Q: The target is a DUF4219 domain-containing protein from Pentapetalae, possibly just one domain of it.

Target sequence: MATGNTQTTIPKLFKDNYDHWCIQMRALLGAQDAMDMVEDGYEESTSKQTEATMTDTRRKIIQSDRKKDCKAKSILYQGPDEATFEIIAPLKTSKEVWETLHKTYRGVDKVEGIRL

Starting nanobody, numbered sequentially along the chain: QVQLQESGGGLVQAGGSLRLSCAAAGRTDSLYAVGWFRQAPGKEREFVGTMLWKSPRTYYADSVKGRFIISRDNAKNTVYLQMNSLKPEDTAVYYCAALDRDRDSPASVDYWGQGTQVTVSS

Co-folded model of the target and the binder:
């Protein structure tokens, strides 16, 4: 039996370990103060505002949220294999990545095989 | 159309703790974030921290990170600032501030409270 790399290594995602991987990933993302970004997402702007018309404080919040989302995505990218990465790579947000991984390994994937 | 009322200011010894409250009233459903600024005598008003109105996500200035904690009671429409490990440098008038999702403004915030004095003695 091979011993795994255990310290700060991000867990690898396989077809058989999705539930365990999620538990470990929630703990990791929570420790990085990023799990709320993954679950809830963030608000870029309202439909009536641009960055040029926002208050300075709101602009700073949105810039901080973008940074947190990128951090969460960078962590999430390290689990999946190459084929799964190709599916998640074009997605904009960590929330979309998280939800798509769920669909891929536990969710609507059983339905995707049905001819329409 | 939002009114902000601060409370909880006072005098505290260095190393002590104090909790400020900010009650929001009026059309609060359009709020984006509620938080805190402070202004020491002779200095510019500076950002302290904020919490999003519709999520628990918080943001802090580096000078208070790890010492100050923002929380919210949704039933009371109230945001709290728990200030721990207070230093004389934290002495200031603390202002509740709010951002409205529906307003466009060149100002730094959309609504201000009247402020509450916090004095940290050595």
């Amino acid at each position: 039996m091979a011993t795994g790399n255990t310290q700060t290594t991000i867990p690898k995602l396989f077809k058989d370990n999705y539930d365990h991987w999620c538990i470990q990933m929630r703990a990791l993302l929570g420790a990085q103060d990023a799990m709320d970004m993954v679950e809830d997402g963030y608000e870029e702007s309202t439909s009536k505002q641009t960055e040029a018309t926002m208050t300075d404080t709101r602009r700073k919040i949105i810039q901080s949220d973008r940074k947190k989302d990128c951090k969460a995505k960078s962590i999430l990218y390290q689990g999946p294999d190459e084929a799964t990465f190709e599916i998640i790579a074009p997605l904009k947000t960590s929330k979309e990545v998280w939800e798509t991984l769920h669909k891929t390994y536990r969710g609507v994937d059983k339905v995707e095989g049905i001819r329409l | 159309q939002v009114q902000l009322q601060e409370s909880g200011g006072g005098l505290v010894q260095a190393g002590g703790s104090l909790r400020l409250s900010c009650a929001a009233a009026g059309r609060t459903d359009s709020l984006y974030a509620v938080g805190w600024f402070r202004q020491a005598p002779g200095k510019e008003r500076e950002f302290v921290g904020t919490m999003l109105w519709k999520s628990p996500r918080t943001y802090y200035a580096d000078s208070v990170k790890g010492r100050f904690i923002i929380s919210r009671d949704n039933a009371k429409n109230t945001v709290y600032l728990q200030m721990n490990s207070l230093k004389p440098e934290d002495t200031a008038v603390y202002y509740c501030a709010a951002l409205d999702r529906d307003r466009d403004s060149p100002a730094s915030v959309d609504y201000w409270g009247q402020g509450t004095q916090v004095t940290v003695s050595s």

A: All structures here are computer models, so every effect on binding is a prediction rather than a measurement.

Q: In the binder's CDR2, Pro56 only grazes the target's Asp40. What does P56R do?

A: It underperforms the starting design in silico. The model cannot place the mutant with confidence, so there are no new contacts to judge. Losing proline's rigidity may unsettle the loop in this design, though that is a guess.

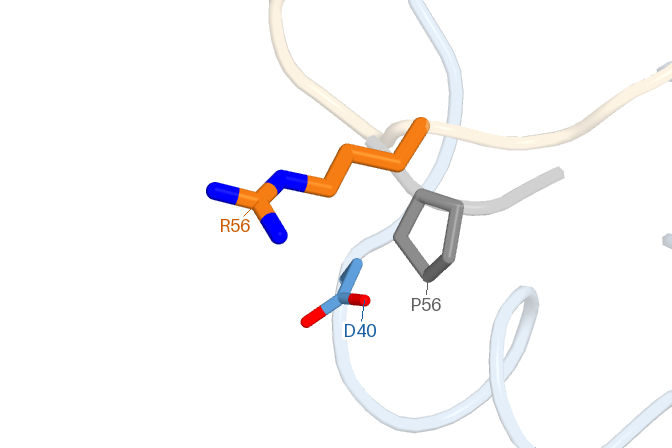
P56R beside the target's Asp40, with the old side chain gray, the new one orange and target residues blue. Each close-up shows one of several predicted models, with close polar atoms joined by dashes; the text follows the consensus of the predictions, so the two can differ.

Q: The binder's Tyr32, in CDR1, rests against Glu43, Arg58 and Ile61 of the target. How does Y32F fare?

A: The change is predicted to be damaging, and the binding arrangement becomes uncertain. Phenylalanine keeps the ring and lacks only the hydroxyl, which suggests that a polar tip is useful beside these charged target residues.

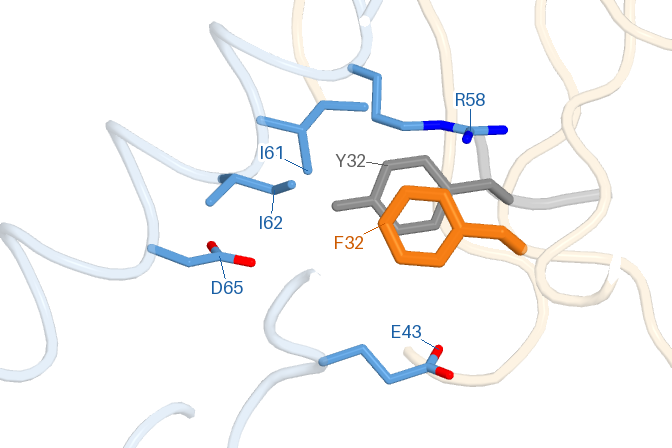
Y32F with the target's Glu43, Arg58, Ile61, Ile62 and Asp65.

Q: What about A107S? The binder's Ala107, in CDR3, brushes the target's Thr55 and Asp56.

A: It is predicted to be tolerated, finishing about level with the template, which remains the starting design. Serine makes only glancing contact with Thr55, so its hydroxyl apparently finds little to do.

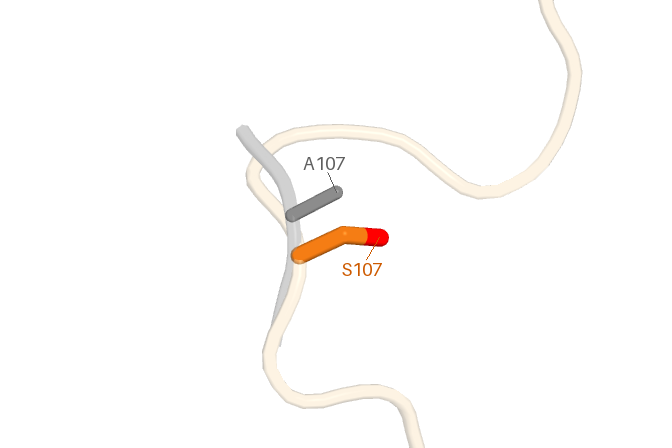
A107S, with no target residue near enough to be drawn.

Q: The binder's Arg57, in CDR2, forms salt bridges with the target's Asp36 and Asp65, lies against Met37 and hydrogen-bonds to the Gly41 backbone. It is also near the like-charged Lys68. What happens with R57F?

A: This mutant underperforms by a wide margin in silico, and no reliable pose emerges. A phenyl ring might pack against methionine, but it can neither pair with the aspartates nor donate that hydrogen bond. Those interactions probably far outweigh any repulsion from Lys68.

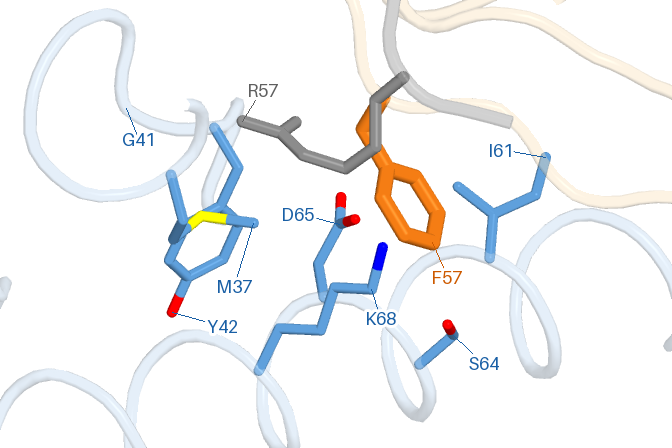
R57F with the target's Met37, Gly41, Tyr42, Ile61, Ser64, Asp65 and Lys68.

Q: In CDR3, the binder's Arg101 pairs with the target's Glu43, touches Thr46 and hydrogen-bonds through its backbone to Arg58. And R101K?

A: The prediction is that it is damaging, with the nanobody's placement left in doubt. Lysine preserves the charge, so the site may depend on arginine's longer reach or its flat, multi-donor guanidinium group.

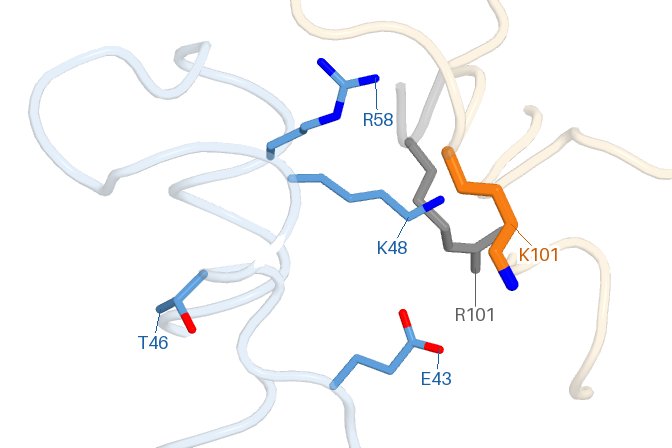
R101K with the target's Glu43, Thr46, Lys48 and Arg58.

Q: Back at the binder's Pro56, with its faint contact to the target's Asp40, what does P56K give?

A: It heavily underperforms the template in silico and yields no trustworthy pose. A nearby aspartate evidently does not guarantee that a positive charge helps. The contacts do not explain why lysine fares worse than arginine.

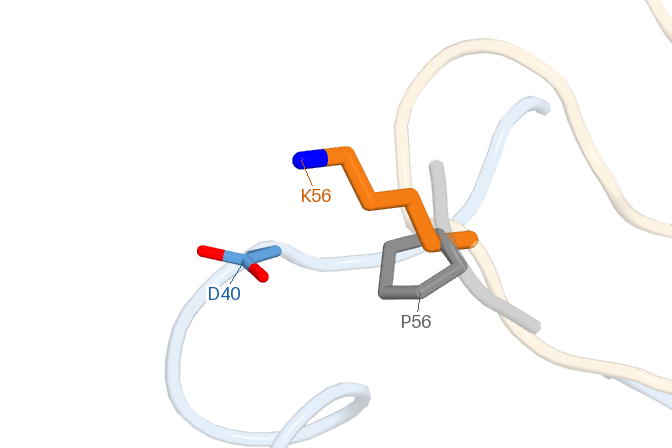
P56K beside the target's Asp40.

Q: Y32I puts a branched aliphatic side chain where the binder's tyrosine meets the target's Glu43, Arg58 and Ile61. What is the result?

A: It is predicted to be severely damaging, and the model settles on no clear docking. Isoleucine removes both the hydroxyl and the flat ring, plausibly leaving a poor match for this partly charged surface.

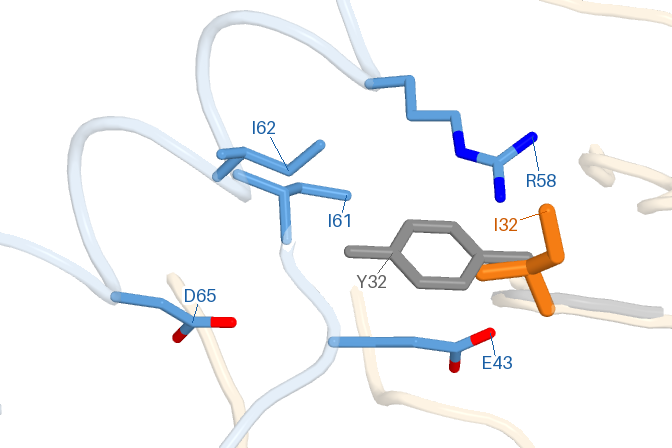
Y32I laid onto the template's pose, with the target's Glu43, Arg58, Ile61, Ile62 and Asp65.

Q: And Y32E, an acid in place of that same tyrosine packing?

A: That one is predicted to be tolerated, roughly matching the template, which stays unchanged. Glu32 forms a salt bridge with the target's Arg58. That arginine also gains a salt bridge to the binder's Asp110, and its backbone partner switches from Arg101 to Asp100. Charge pairing may compensate for the lost packing, so a ring seems dispensable if the replacement offers a suitable polar interaction.

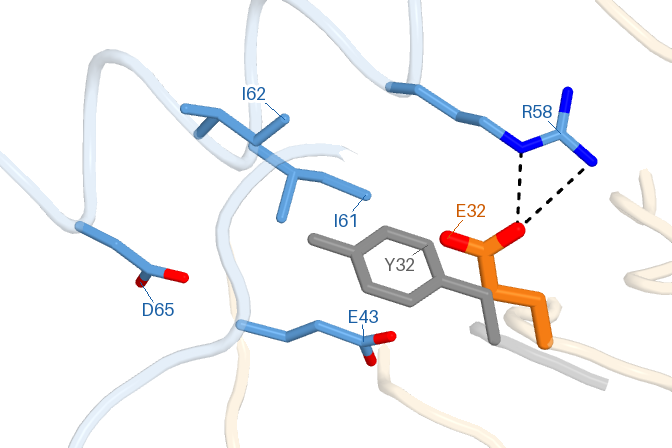
Y32E with the target's Glu43, Arg58, Ile61, Ile62 and Asp65.

Q: What does R57P do, given the binder arginine's links to the target's Asp36, Asp65, Met37 and Gly41?

A: In silico it underperforms badly, with no dependable complex. Like phenylalanine, proline gives up both salt bridges and the hydrogen bond, which is the likeliest cause. It may also distort CDR2.

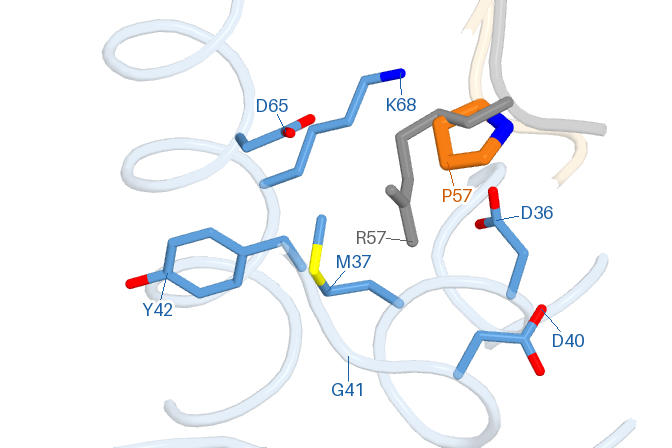
R57P laid onto the template's pose, with the target's Asp36, Met37, Asp40, Gly41, Tyr42, Asp65 and Lys68.

Q: The binder's Ser108, in CDR3, hydrogen-bonds through its backbone to the target's Thr57. How does S108D compare?

A: It outperforms the template in silico by a large margin and becomes the new template. Asp108 packs against and hydrogen-bonds with the target's Thr55 and Thr57, and also bonds to the backbone of Asp56 and Thr57. These residues lie where a loop enters a helix. Backbone NH groups at the start of a helix lack partners, and a short carboxylate is well suited to cap them, which probably explains the gain.

The binder's Asp110 and Asp100 also engage the target's Arg58, while Arg101 loses its backbone bond there. The same rearrangement brings no net benefit in Y32E, which points to Asp108's own bonds as the main contribution.

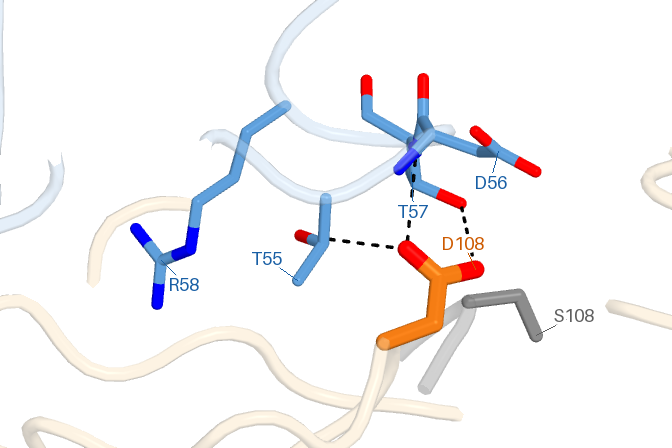
S108D with the target's Thr55, Asp56, Thr57 and Arg58.

Q: With Asp108 in place, the binder's Arg57 still bridges the target's Asp36 and Asp65 and touches Met37, and it bonds to the backbones of Asp36 and Gly41. What does R57F do here?

A: Again it is predicted to be highly damaging, and the pose is unresolved. The added bonds in CDR3 apparently cannot substitute for this charged anchor in CDR2.

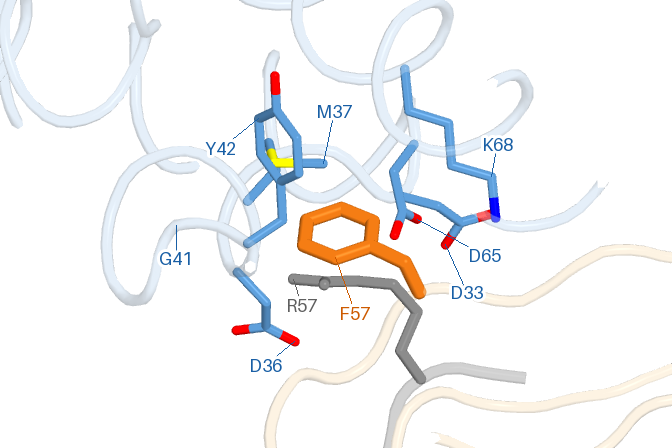
R57F with the target's Asp33, Asp36, Met37, Gly41, Tyr42, Asp65 and Lys68.

Q: The binder's Leu99, in CDR3, sits against the target's Thr57 and Arg58. What comes of L99E?

A: The mutant underperforms sharply in silico. Glu99 does form a salt bridge with Arg58 and a hydrogen bond with Thr55, packing against both, but the pose shifts. The binder's Leu52 picks up the target's Ile61, while Arg57 loses its Met37 contact and its bond to the Asp36 backbone, and Asp108 stops packing against Thr55. The new charge pair probably fails to repay the cost of losing a snug nonpolar contact and disturbing both anchors.

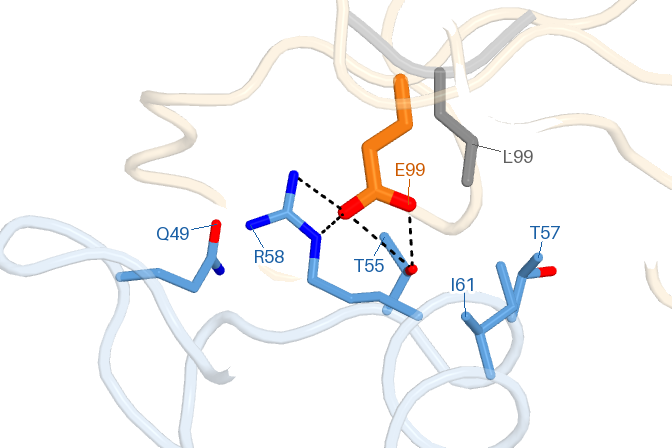
L99E with the target's Gln49, Thr55, Thr57, Arg58 and Ile61.

Q: And L99R, with the opposite charge replacing the leucine beside the target's Thr57 and Arg58?

A: It too is predicted to be very damaging, this time without a credible pose. Repulsion from Arg58 may contribute, but since both charges do poorly, the simpler inference is that this spot prefers a nonpolar side chain.

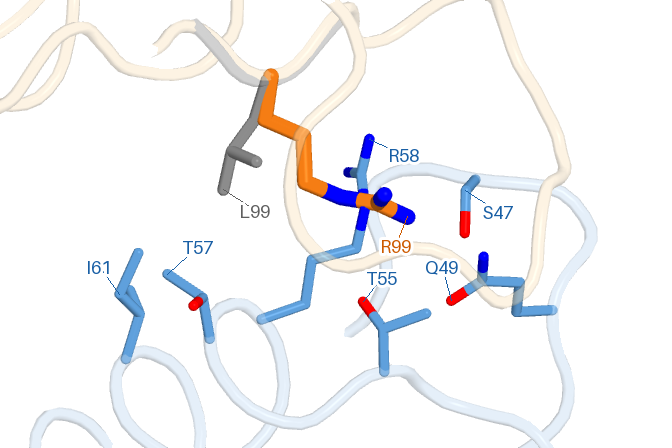
L99R laid onto the template's pose, with the target's Ser47, Gln49, Thr55, Thr57, Arg58 and Ile61.

Q: D108L replaces the binder aspartate that hydrogen-bonds to the target's Thr55, Asp56 and Thr57. Where does it land?

A: It underperforms the template in silico. Leu108 bonds to Thr57 only through its own backbone. The binder's Asp104 now touches the target's Thr53, and Ser105 makes backbone bonds with Thr53 and Thr55, but Asp100 and Asp110 let go of Arg58. Leucine is branched much like aspartate yet cannot accept hydrogen bonds, supporting the idea that the carboxylate is what counts.

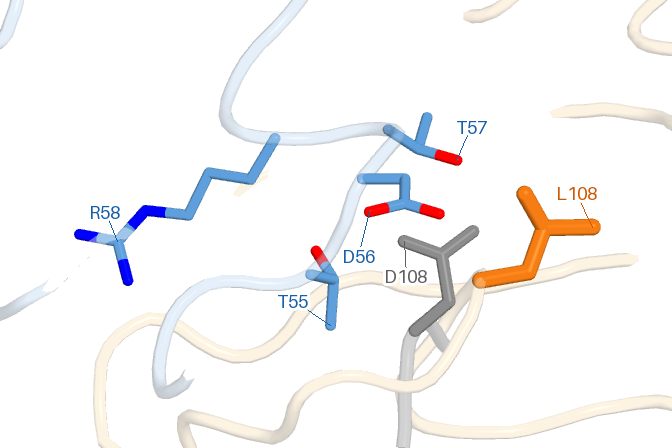
D108L with the target's Thr55, Asp56, Thr57 and Arg58.

Q: In the Asp108 template, the binder's Pro56 has no consistent contact with the target. What does P56R do in this setting?

A: Here it is predicted to be advantageous, and it is carried forward as the template. Arg56 has no lasting target contact either, so the effect looks indirect. The binder's Leu52 gains packing against the target's Ile61, and framework residue Phe47 moves from Thr57 to Lys60. The binder's Arg57 now packs against Lys68, with their like charges no longer close, though it loses its bond to the Asp36 backbone.

Perhaps a freer CDR2 can settle favorably once Asp108 holds CDR3 in place. The contacts leave the cause open, but the same change is predicted to be damaging in the starting design, so its value depends on context.

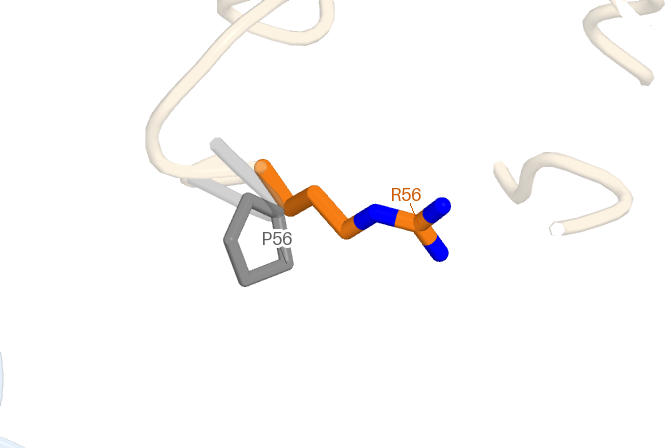
P56R, with no target residue within drawing range.

Q: Now the binder's Asp108 bonds to the target's Asp56 and Thr57 backbone, and also hydrogen-bonds and packs with Thr57 itself. What about D108Y?

A: It underperforms drastically in silico, and the model finds no convincing placement. Tyrosine has a hydroxyl, but at the end of a bulky ring that is probably unable to cap the helix as aspartate does.

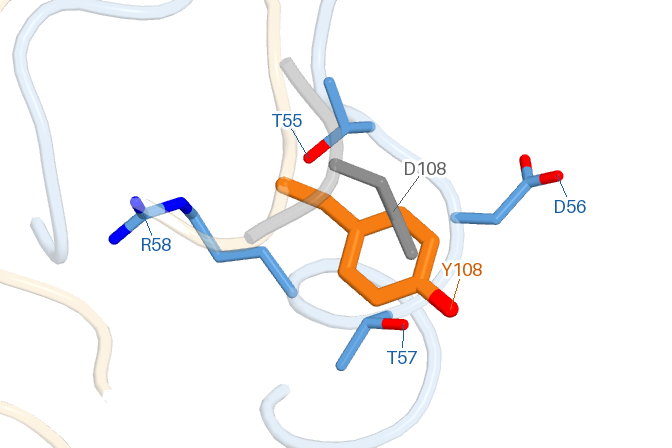
D108Y laid onto the template's pose, with the target's Thr55, Asp56, Thr57 and Arg58.

Q: Which design comes out best overall?

A: The P56R/S108D mutant, which far outperforms the starting nanobody in silico, although confidence in its modelled interface is only moderate.

Its sequence: QVQLQESGGGLVQAGGSLRLSCAAAGRTDSLYAVGWFRQAPGKEREFVGTMLWKSRRTYYADSVKGRFIISRDNAKNTVYLQMNSLKPEDTAVYYCAALDRDRDSPADVDYWGQGTQVTVSS

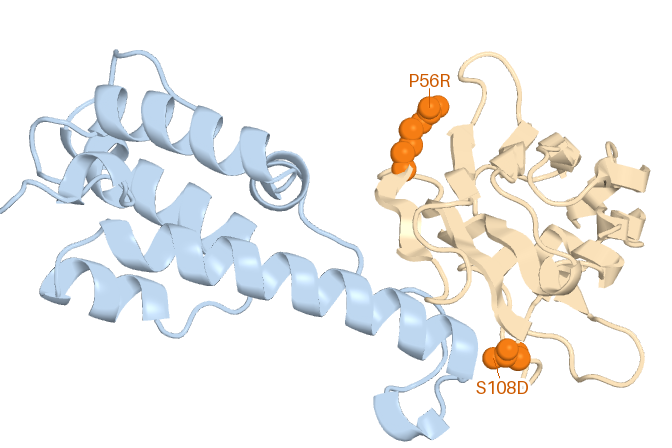
The whole final complex, with the target pale blue, the binder pale orange and the side chains that differ from the start as orange spheres.

Q: So what does this target want from a binder?

A: The predictions favor two polar anchors. One is arginine at binder position 57, bridging the target's Asp36 and Asp65. The other is aspartate at 108, capping the helix at the target's Asp56 and Thr57.

Around them, the models favor leucine at binder position 99 against the target's Arg58, and arginine rather than lysine at 101 for Glu43. Position 32 accepts tyrosine or glutamate. The binder's Tyr59 bonds to the target's Asp65, Asp110 pairs with Arg58, and Thr50 and Leu52 cover Ile61, though none of those four is varied. Serine at 107 makes little difference, and arginine at 56 is favored only alongside Asp108.

The predictions argue against removing either anchor, putting a charge at 99, using a purely nonpolar residue at 32 or placing leucine or a large ring at 108. They also caution against adding a charge simply because an opposite one lies nearby.